# Designing a minibinder for a Verrucomicrobiota TonB C-terminal domain-containing protein

Target, a TonB C-terminal domain-containing protein from a Verrucomicrobiota bacterium (possibly one domain of it): MSGNITNRGISSVNALGTPLGRYEKILKDSIGSRWYSYVDQKRDLISIGTLQLRFDVDRSGRVKNLKITENTSNESFANICVQSVLESQLPPIPDDLANTLPTEGLEIEGMNFIIYPN

Starting binder: MKNKGGKLKPFFIFLTKIKKEDDGDVEYTLVDEYEEDEDSLPEFIKKLINFEIKNEEDVKEYNKKVKEYFKEYIEKL

Computed backbone of the complex, before any changes:
Amino acid sequence: MSGNITNRGISSVNALGTPLGRYEKILKDSIGSRWYSYVDQKRDLISIGTLQLRFDVDRSGRVKNLKITENTSNESFANICVQSVLESQLPPIPDDLANTLPTEGLEIEGMNFIIYPN
Amino acid sequence: MKNKGGKLKPFFIFLTKIKKEDDGDVEYTLVDEYEEDEDSLPEFIKKLINFEIKNEEDVKEYNKKVKEYFKEYIEKL
């Protein structure tokens, strides 16, 4: 596997030592914090399940080509997940990362939002 | 959904794809977020965060497995 796995309690040093890893942390923190907030606010409206998005982030930090590729939960869940991505205010991709990317920017091949009972 | 007084847990994980302009190599990064020690996580989440991705076939399999692993977890409750 080329890449890194990051979690809140344990972070990969390699991930944060690269321009890609630093921007991925920004993505995680920005989208994640908004999503967690929506989940807390609208907990009574969402069902357990999974939702999968794909999209691109261009050099200006704008989300492009957003598509829901899978949803096993309800419509309220889908709205929360999409809003979390579209309403995130991502910074421009720093030049040291952006210069290595294709014109479309950074491809998110699958962002999976999951609500599970524990 | 709280059918047994249990707590609903959020988890999200995403995969980025980088195609290097210089030589065309493709790299994949799996990024996740959770608060607990990995050992405390349900089995299906452990499978997702530890999924090995080397190529496009693995990406397709990973994305398909997300729903399948979740379904297996729910069926065992």
């Amino acid at each position: 596997m080329s890449g890194n796995i990051t979690n809140r309690g344990i972070s990969s040093v390699n991930a944060l030592g690269t321009p890609l890893g630093r921007y991925e942390k920004i993505l995680k923190d920005s989208i994640g914090s908004r999503w967690y907030s929506y989940v807390d606010q609208k907990r009574d409206l969402i069902s357990i399940g999974t939702l999968q998005l794909r999209f691109d982030v261009d050099r200006s930090g704008r989300v492009k080509n957003l598509k829901i590729t899978e949803n096993t939960s309800n419509e309220s869940f889908a709205n929360i997940c999409v809003q979390s991505v579209l309403e995130s205010q991502l910074p421009p991709i720093p030049d040291d990362l952006a210069n290595t990317l294709p014109t479309e920017g950074l491809e998110i091949e699958g962002m999976n939002f999951i609500i599970y009972p524990n | 959904m709280k059918n047994k007084g249990g707590k609903l847990k959020p988890f999200f994980i995403f995969l980025t794809k980088i195609k290097k302009e210089d030589d065309g190599d493709v790299e994949y990064t799996l990024v996740d977020e959770y608060e607990e020690d990995e050992d405390s996580l349900p089995e299906f989440i452990k499978k997702l965060i530890n999924f090995e991705i080397k190529n496009e076939e693995d990406v397709k399999e990973y994305n398909k497995k997300v729903k399948e692993y979740f379904k297996e977890y729910i069926e065992k409750l």

All structures and binding effects described here come from prediction, not from measurement.

## K9V + I18L + I53F + F70V

Problem: How does a variant with these first-strand, loop and second-helix substitutions compare with the starting binder?

Solution: Predicted affinity is much lower. Binder F70 fills a largely nonpolar patch formed by target I48, G49, T50 and I114 to Y116, whereas valine reaches only I114. The pose also changes: V9 loses the backbone pairing with target Y116, and residue 18 moves from target L20, L101 and L106 to pair there instead. F53 makes no lasting contact. The starting binder remains the current lead.

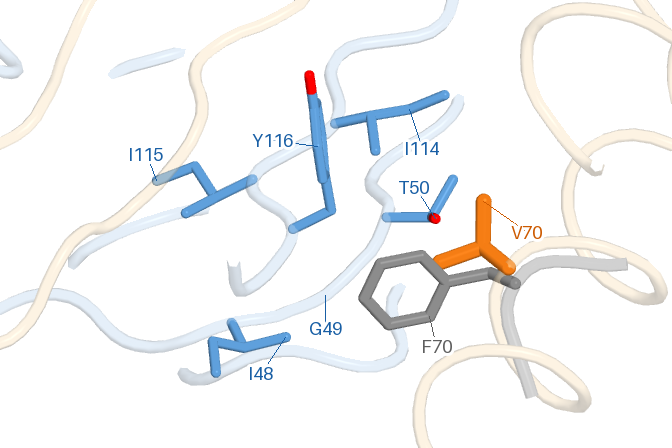
F70V beside target I48, G49, T50 and I114 to Y116, with the old side chain gray, the new one orange and target residues blue. In every panel, a dashed line is a polar contact in that particular model; the text counts only contacts that most of the models share.

## L8A + F11L + I45K + N63K

Problem: What follows from two substitutions in the first strand and a lysine in each helix?

Solution: The variant has lower predicted affinity and is dropped. A8 only grazes target I48, I115 and P117, which leucine covered, and K45 gives up isoleucine's contact with target Y116. L11 keeps the old contacts. K63 gains a salt bridge to target E109 but makes fewer hydrogen bonds. Lost nonpolar packing may outweigh the new charge pair.

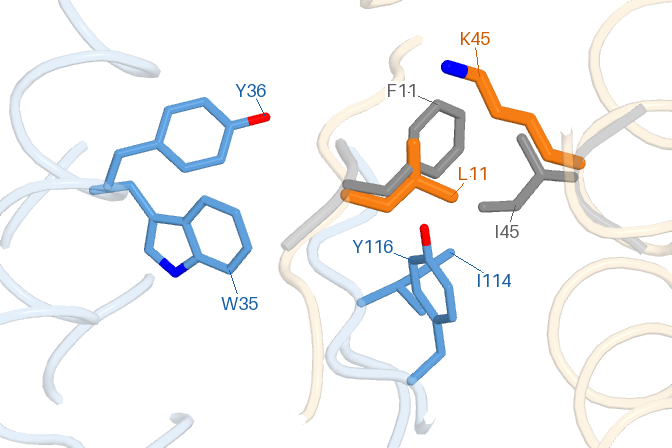
F11L and I45K with target W35, Y36, I114 and Y116.

## I13S + K20N

Problem: How does the binder fare with two small polar residues in its first strand?

Solution: Predicted affinity is higher, and this variant becomes the current lead. S13 keeps isoleucine's backbone pairing with target N112, and residue 20 stays off the interface. Elsewhere, binder N63 gains a hydrogen bond to target N112, while a few other contacts come and go. Serine may leave room around that polar residue, but neither substitution is tested alone.

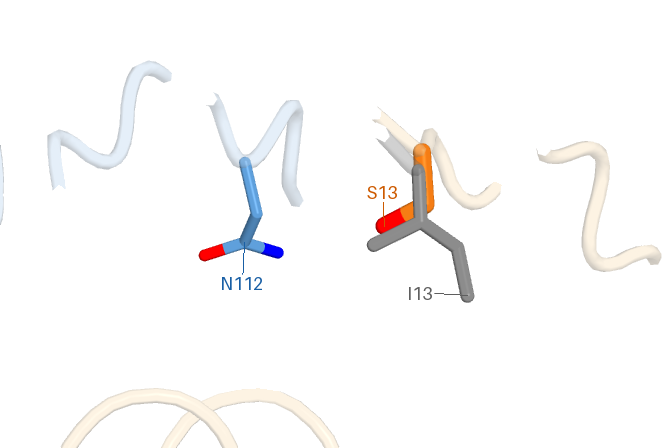
I13S next to target N112.

## F11W + V66N

Problem: What happens with a larger ring in the first strand and an amide in the second helix?

Solution: Predicted affinity is lower, so the current lead stays. W11 preserves phenylalanine's backbone pairing and packing with target I114. Binder V66 rests against target T50, N112 and I114, but asparagine only brushes the last two, suggesting that this site prefers a nonpolar side chain.

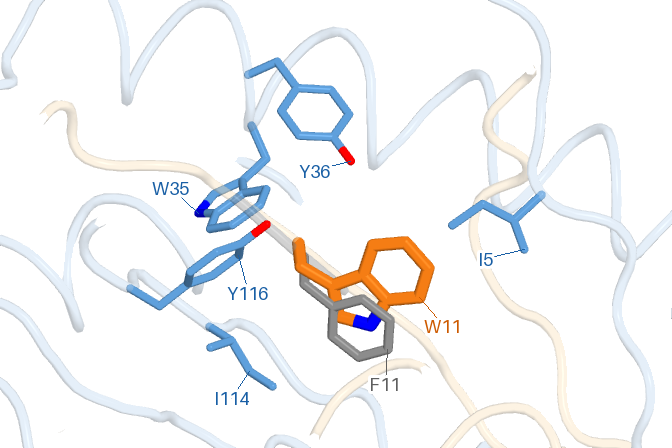
F11W among target I5, W35, Y36, I114 and Y116.

## K2G + L8Y

Problem: Does an N-terminal glycine, together with a first-strand tyrosine, change predicted binding?

Solution: Predicted affinity is about the same, and neither substitution is kept. Residue 2 has no stable target contact in either form. Y8 retains leucine's contacts with target I115 and P117 and adds I48, so a ring appears to fit without clear benefit.

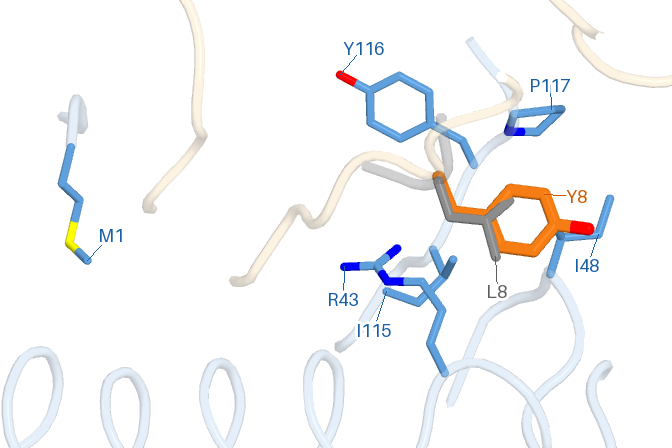
L8Y near target R43, I48, I115 and P117.

## F11L + L15N + N63T + I74W

Problem: How do two first-strand and two second-helix substitutions fare against the current lead?

Solution: This variant is set aside with much lower predicted affinity. T63 hydrogen-bonds to target Q52 but loses asparagine's links to E109 and N112. L11 and N15 keep their backbone pairing, and W74 meets target I48 and P117 as isoleucine did. The thinner polar network may contribute, though the contacts hardly explain so large a drop.

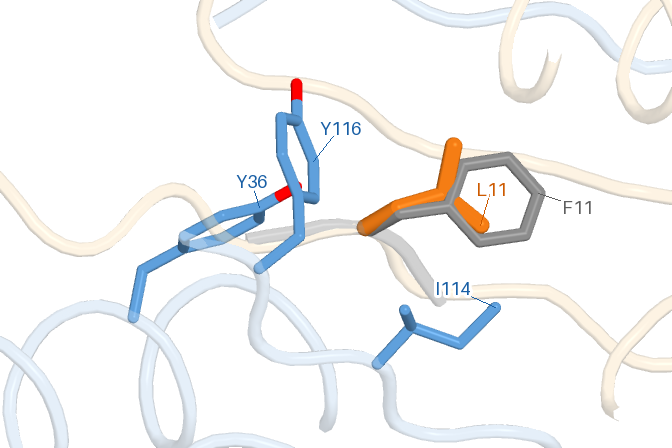
F11L with target Y36, I114 and Y116.

## F14M + L15N + T16H + N63K

Problem: What is the effect of replacing three consecutive first-strand residues plus N63 in the second helix?

Solution: Predicted affinity is far lower; the current lead is unchanged. M14 loses phenylalanine's contacts with target K28 and I108, and K63 loses hydrogen bonds to target Q52 and N112. N15 stays paired. H16 adds contacts with target L20, L106 and I108, but neighbouring binder K17 unpairs from target E107, so the bulkier histidine may disturb the strand.

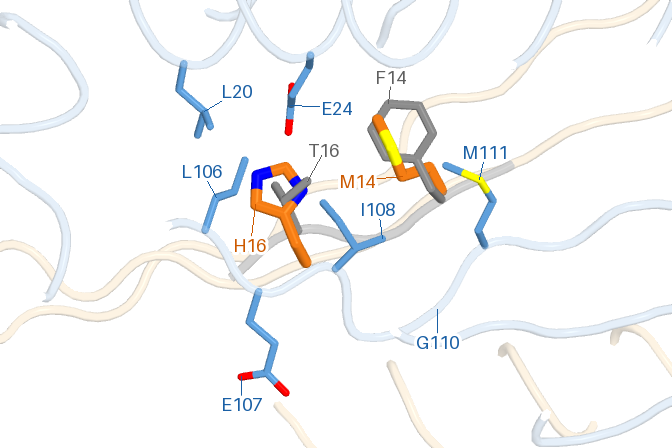
F14M and T16H beside target L20, E24, L106, I108 and M111.

## L48K + L77Y

Problem: What comes of a lysine in the first helix and a tyrosine at the C-terminus?

Solution: Much lower predicted affinity rules this pair out. Y77 keeps leucine's contact with target P117 and adds N118. K48 loses only a glancing contact with target I114, but nearby binder F44 and I45 both leave target Y116. The new charge may unsettle this hydrophobic helix face.

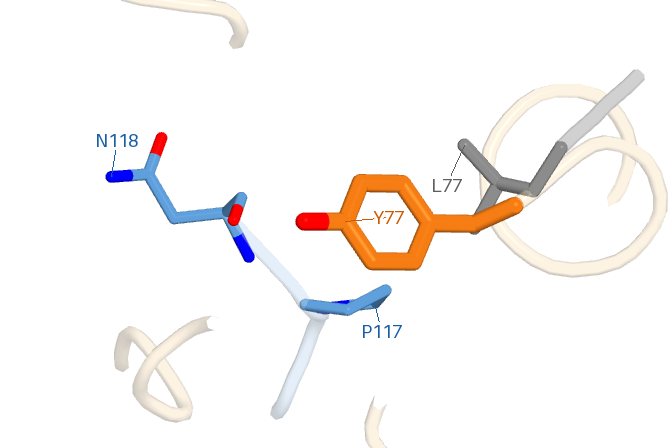
L77Y beside target P117 and N118.

## P10G + V66I

Problem: How does the binder respond to a flexible first-strand residue and a slightly larger second-helix side chain?

Solution: Predicted affinity is essentially unchanged, and the current lead is retained. G10 trades proline's packing against target M1, W35 and Y36 for a backbone hydrogen bond to Y36. I66 still meets target T50 and N112, though not I114. Binder N63 also loses several contacts, so these are apparently not all essential.

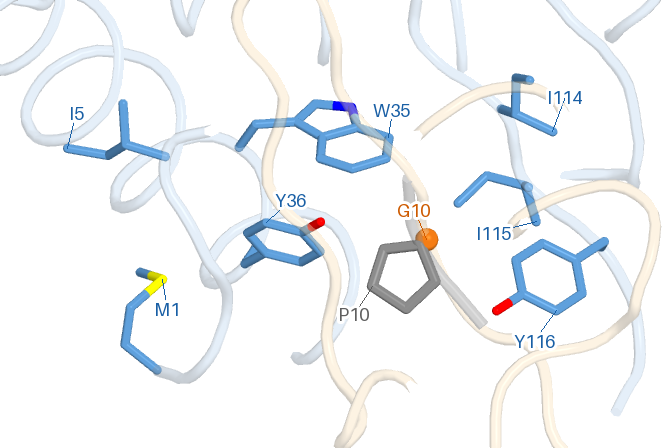
P10G near target M1, W35 and Y36.

## F14L + T29R + D32V + E33S

Problem: What results from one substitution in the first strand and three in the second?

Solution: Predicted affinity is higher, making this variant the current lead. R29 replaces threonine's hydrogen bond to target E24 with a salt bridge and also lies against target L20. L14 keeps the hydrophobic contacts with target L27, I108 and M111 while releasing E24 and K28. V32 meets target R8, and S33 keeps glutamate's hydrogen bond to target Y36 without its packing. Binder E21 now engages target T100 to P102. The charge pair plausibly helps, but no substitution is isolated.

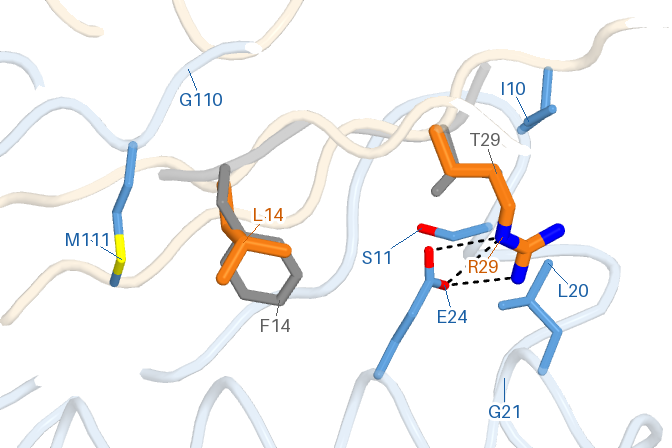
F14L and T29R with target I10, L20, E24 and M111.

## L30Y + P42L

Problem: What do a second-strand tyrosine and a loop leucine do to the current lead?

Solution: Predicted affinity is much lower, and the variant is discarded. No reliable binding arrangement emerges, leaving the new contacts unknown. Binder L30 only skims target N7 and R8, while P42 rests against target Y116. Losing the rigid proline could loosen that loop, but this is speculation.

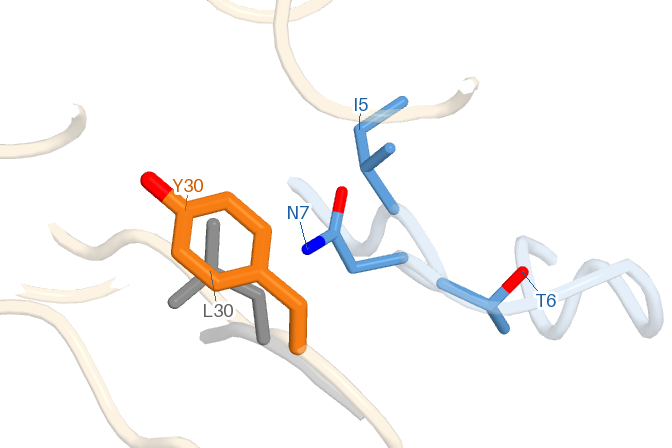
L30Y near target I5, T6 and N7.

## V32G + E36Q

Problem: Does it matter if a second-strand side chain is removed and a loop acid neutralized?

Solution: There is little change in predicted affinity, so the current lead stands. G32 gives up valine's contact with target R8, and Q36 keeps glutamate's hydrogen bonds to target Y116 and N118. Neither the valine nor the charge appears essential.

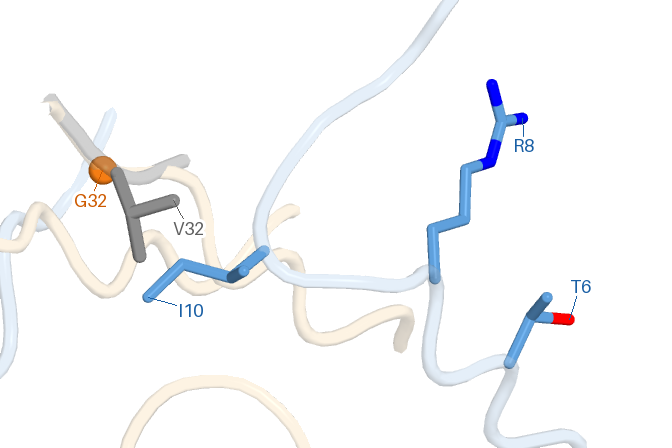
V32G near target T6, R8 and I10.

## F11H + E56L

Problem: How does a first-strand histidine combine with a second-helix leucine?

Solution: Predicted affinity comes out lower, and both are left behind. L56 removes an acid lying close to target E109, which should ease repulsion, and makes no lasting contact itself. H11 still pairs with target I114, though its polar ring may suit that neighbour less well. Binder E21 also loses contacts with target T100 and L101.

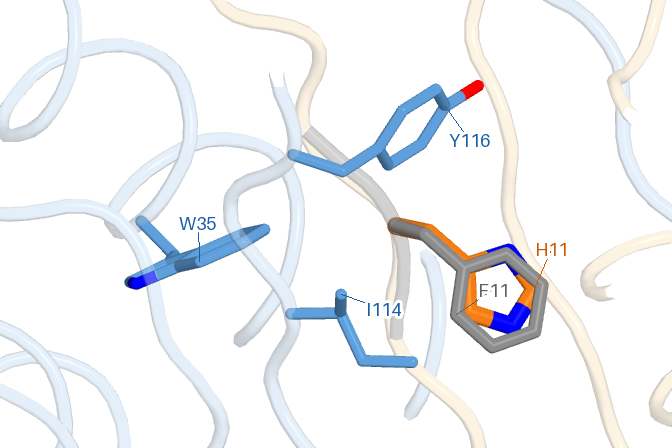
F11H with target W35, I114 and Y116.

## F11L + I45H

Problem: What happens with leucine in the first strand and histidine in the first helix?

Solution: The current lead stays, as predicted affinity is far lower. L11 still meets target I114 and H45 still meets target Y116, while binder E21 and S40 lose hydrogen bonds to target T100 and N118. The contacts do not readily explain the size of the loss; a poorer hydrophobic fit is possible.

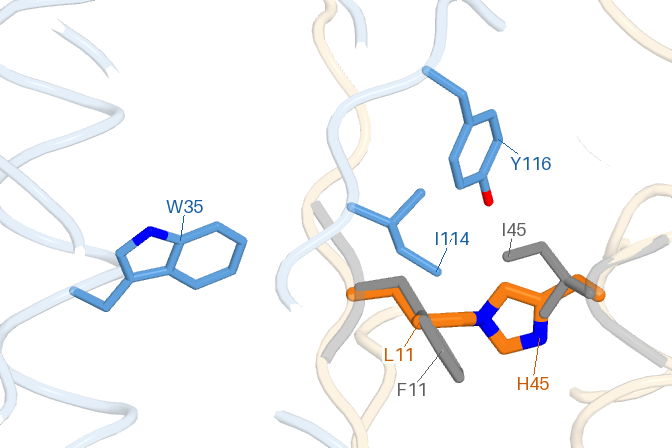
F11L and I45H beside target W35, I114 and Y116.

## P10A + L15K + N63Y + L77V

Problem: How do these first-strand, second-helix and C-terminal substitutions fare together?

Solution: Predicted affinity is much lower, and none is adopted. A10 and V77 keep their predecessors' contacts. K15 stays paired but swaps packing against target E109 and G110 for a hydrogen bond to N112. Y63 spreads over target Q52, G110 and N112, losing asparagine's hydrogen bonds to Q52 and N112. These two large side chains may crowd the same patch.

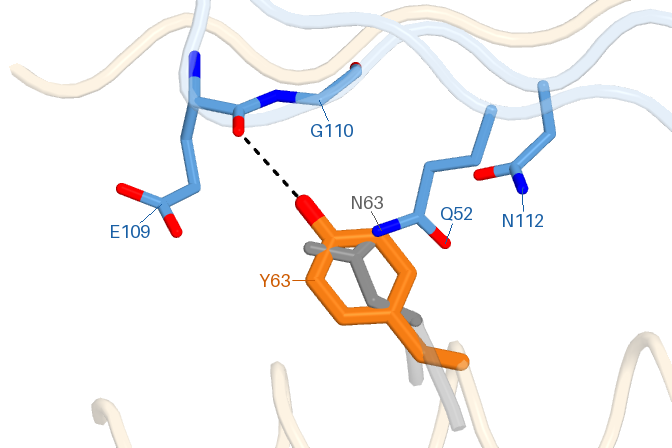
N63Y among target Q52, E109, G110 and N112.

## F11M + L30F + D37N + F44M

Problem: What follows from substitutions in both strands, a loop and the first helix?

Solution: With far lower predicted affinity, the variant does not replace the current lead. Binder F44 lies against target I114 and Y116, but M44 holds neither, although M11 now touches both. F30 meets target N4, and residue 37 stays off the interface. Losing two rigid rings from this hydrophobic cluster is a plausible cause.

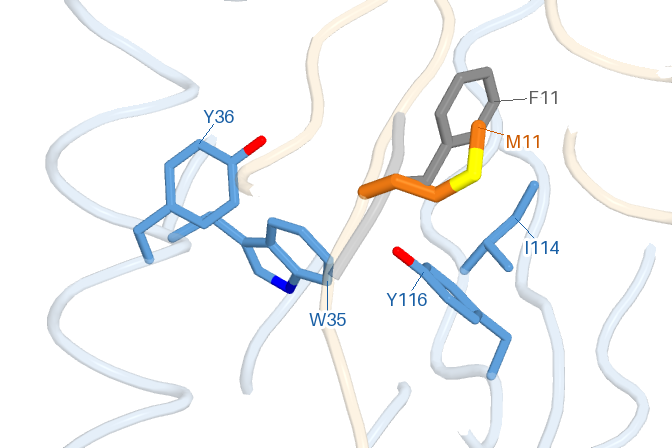
F11M with target W35, Y36, I114 and Y116.

## F12Y + L15Y + K17N + E27I

Problem: What is the effect of three first-strand substitutions and one in the second strand?

Solution: Predicted affinity is much lower, so the current lead holds. Y12 keeps phenylalanine's contacts and adds a hydrogen bond to the target K28 backbone. However, Y15 loses backbone pairing with target E109, N17 loses it with E107 while hydrogen-bonding to E109, and I27 leaves target I10. Fraying of the paired strand probably contributes.

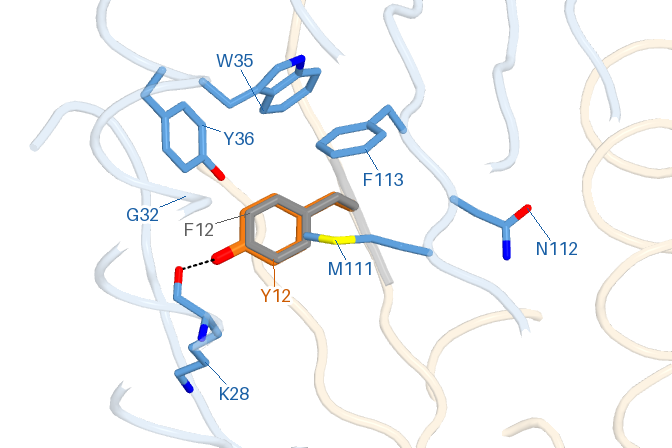
F12Y among target K28, G32, W35, Y36, M111 and F113.

## What this target wants from a binder

The best design carries I13S + K20N + F14L + T29R + D32V + E33S, with a confidently modelled interface and much higher predicted affinity than the starting binder.

Final binder: MKNKGGKLKPFFSLLTKIKNEDDGDVEYRLVVSYEEDEDSLPEFIKKLINFEIKNEEDVKEYNKKVKEYFKEYIEKL

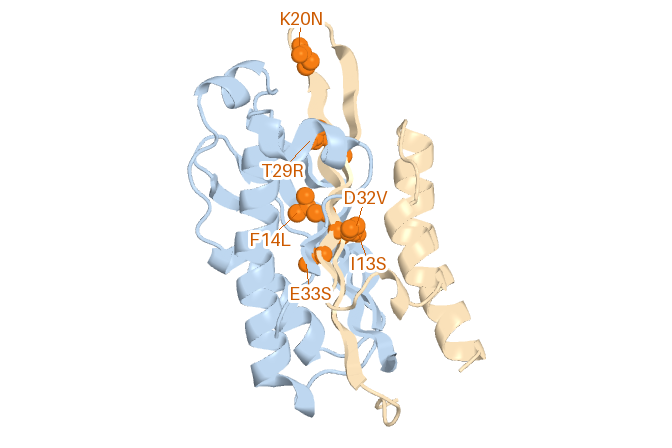
The final complex, with the target pale blue, the binder pale orange and substituted side chains as orange spheres.

Because substitutions come in groups, preferences at single positions are inferences. The predictions favor a binder strand, K7 to K17, paired along target E107 to N118. On it, aromatic F12 fills the site around target W35, Y36 and F113, and hydrophobic L14 meets target L27, I108 and M111. Position 8 accepts leucine or tyrosine, and position 13 suits a small serine.

They also favor nonpolar cover for target I48, T50 and I114 to P117, supplied by binder F11, P42, F44, I45, V66, F70 and I74. Polar partners complete the interface: binder R29 opposite target E24, and the compact amide of binder N63 beside target Q52 and N112.

The predictions argue against shifting or fraying the strand, shrinking binder F44 or F70, and putting polar or charged residues at binder positions 45, 48 or 66. Every variant replacing binder F11, L15 or N63 also has lower predicted affinity, even when the new residue keeps its contacts or adds more.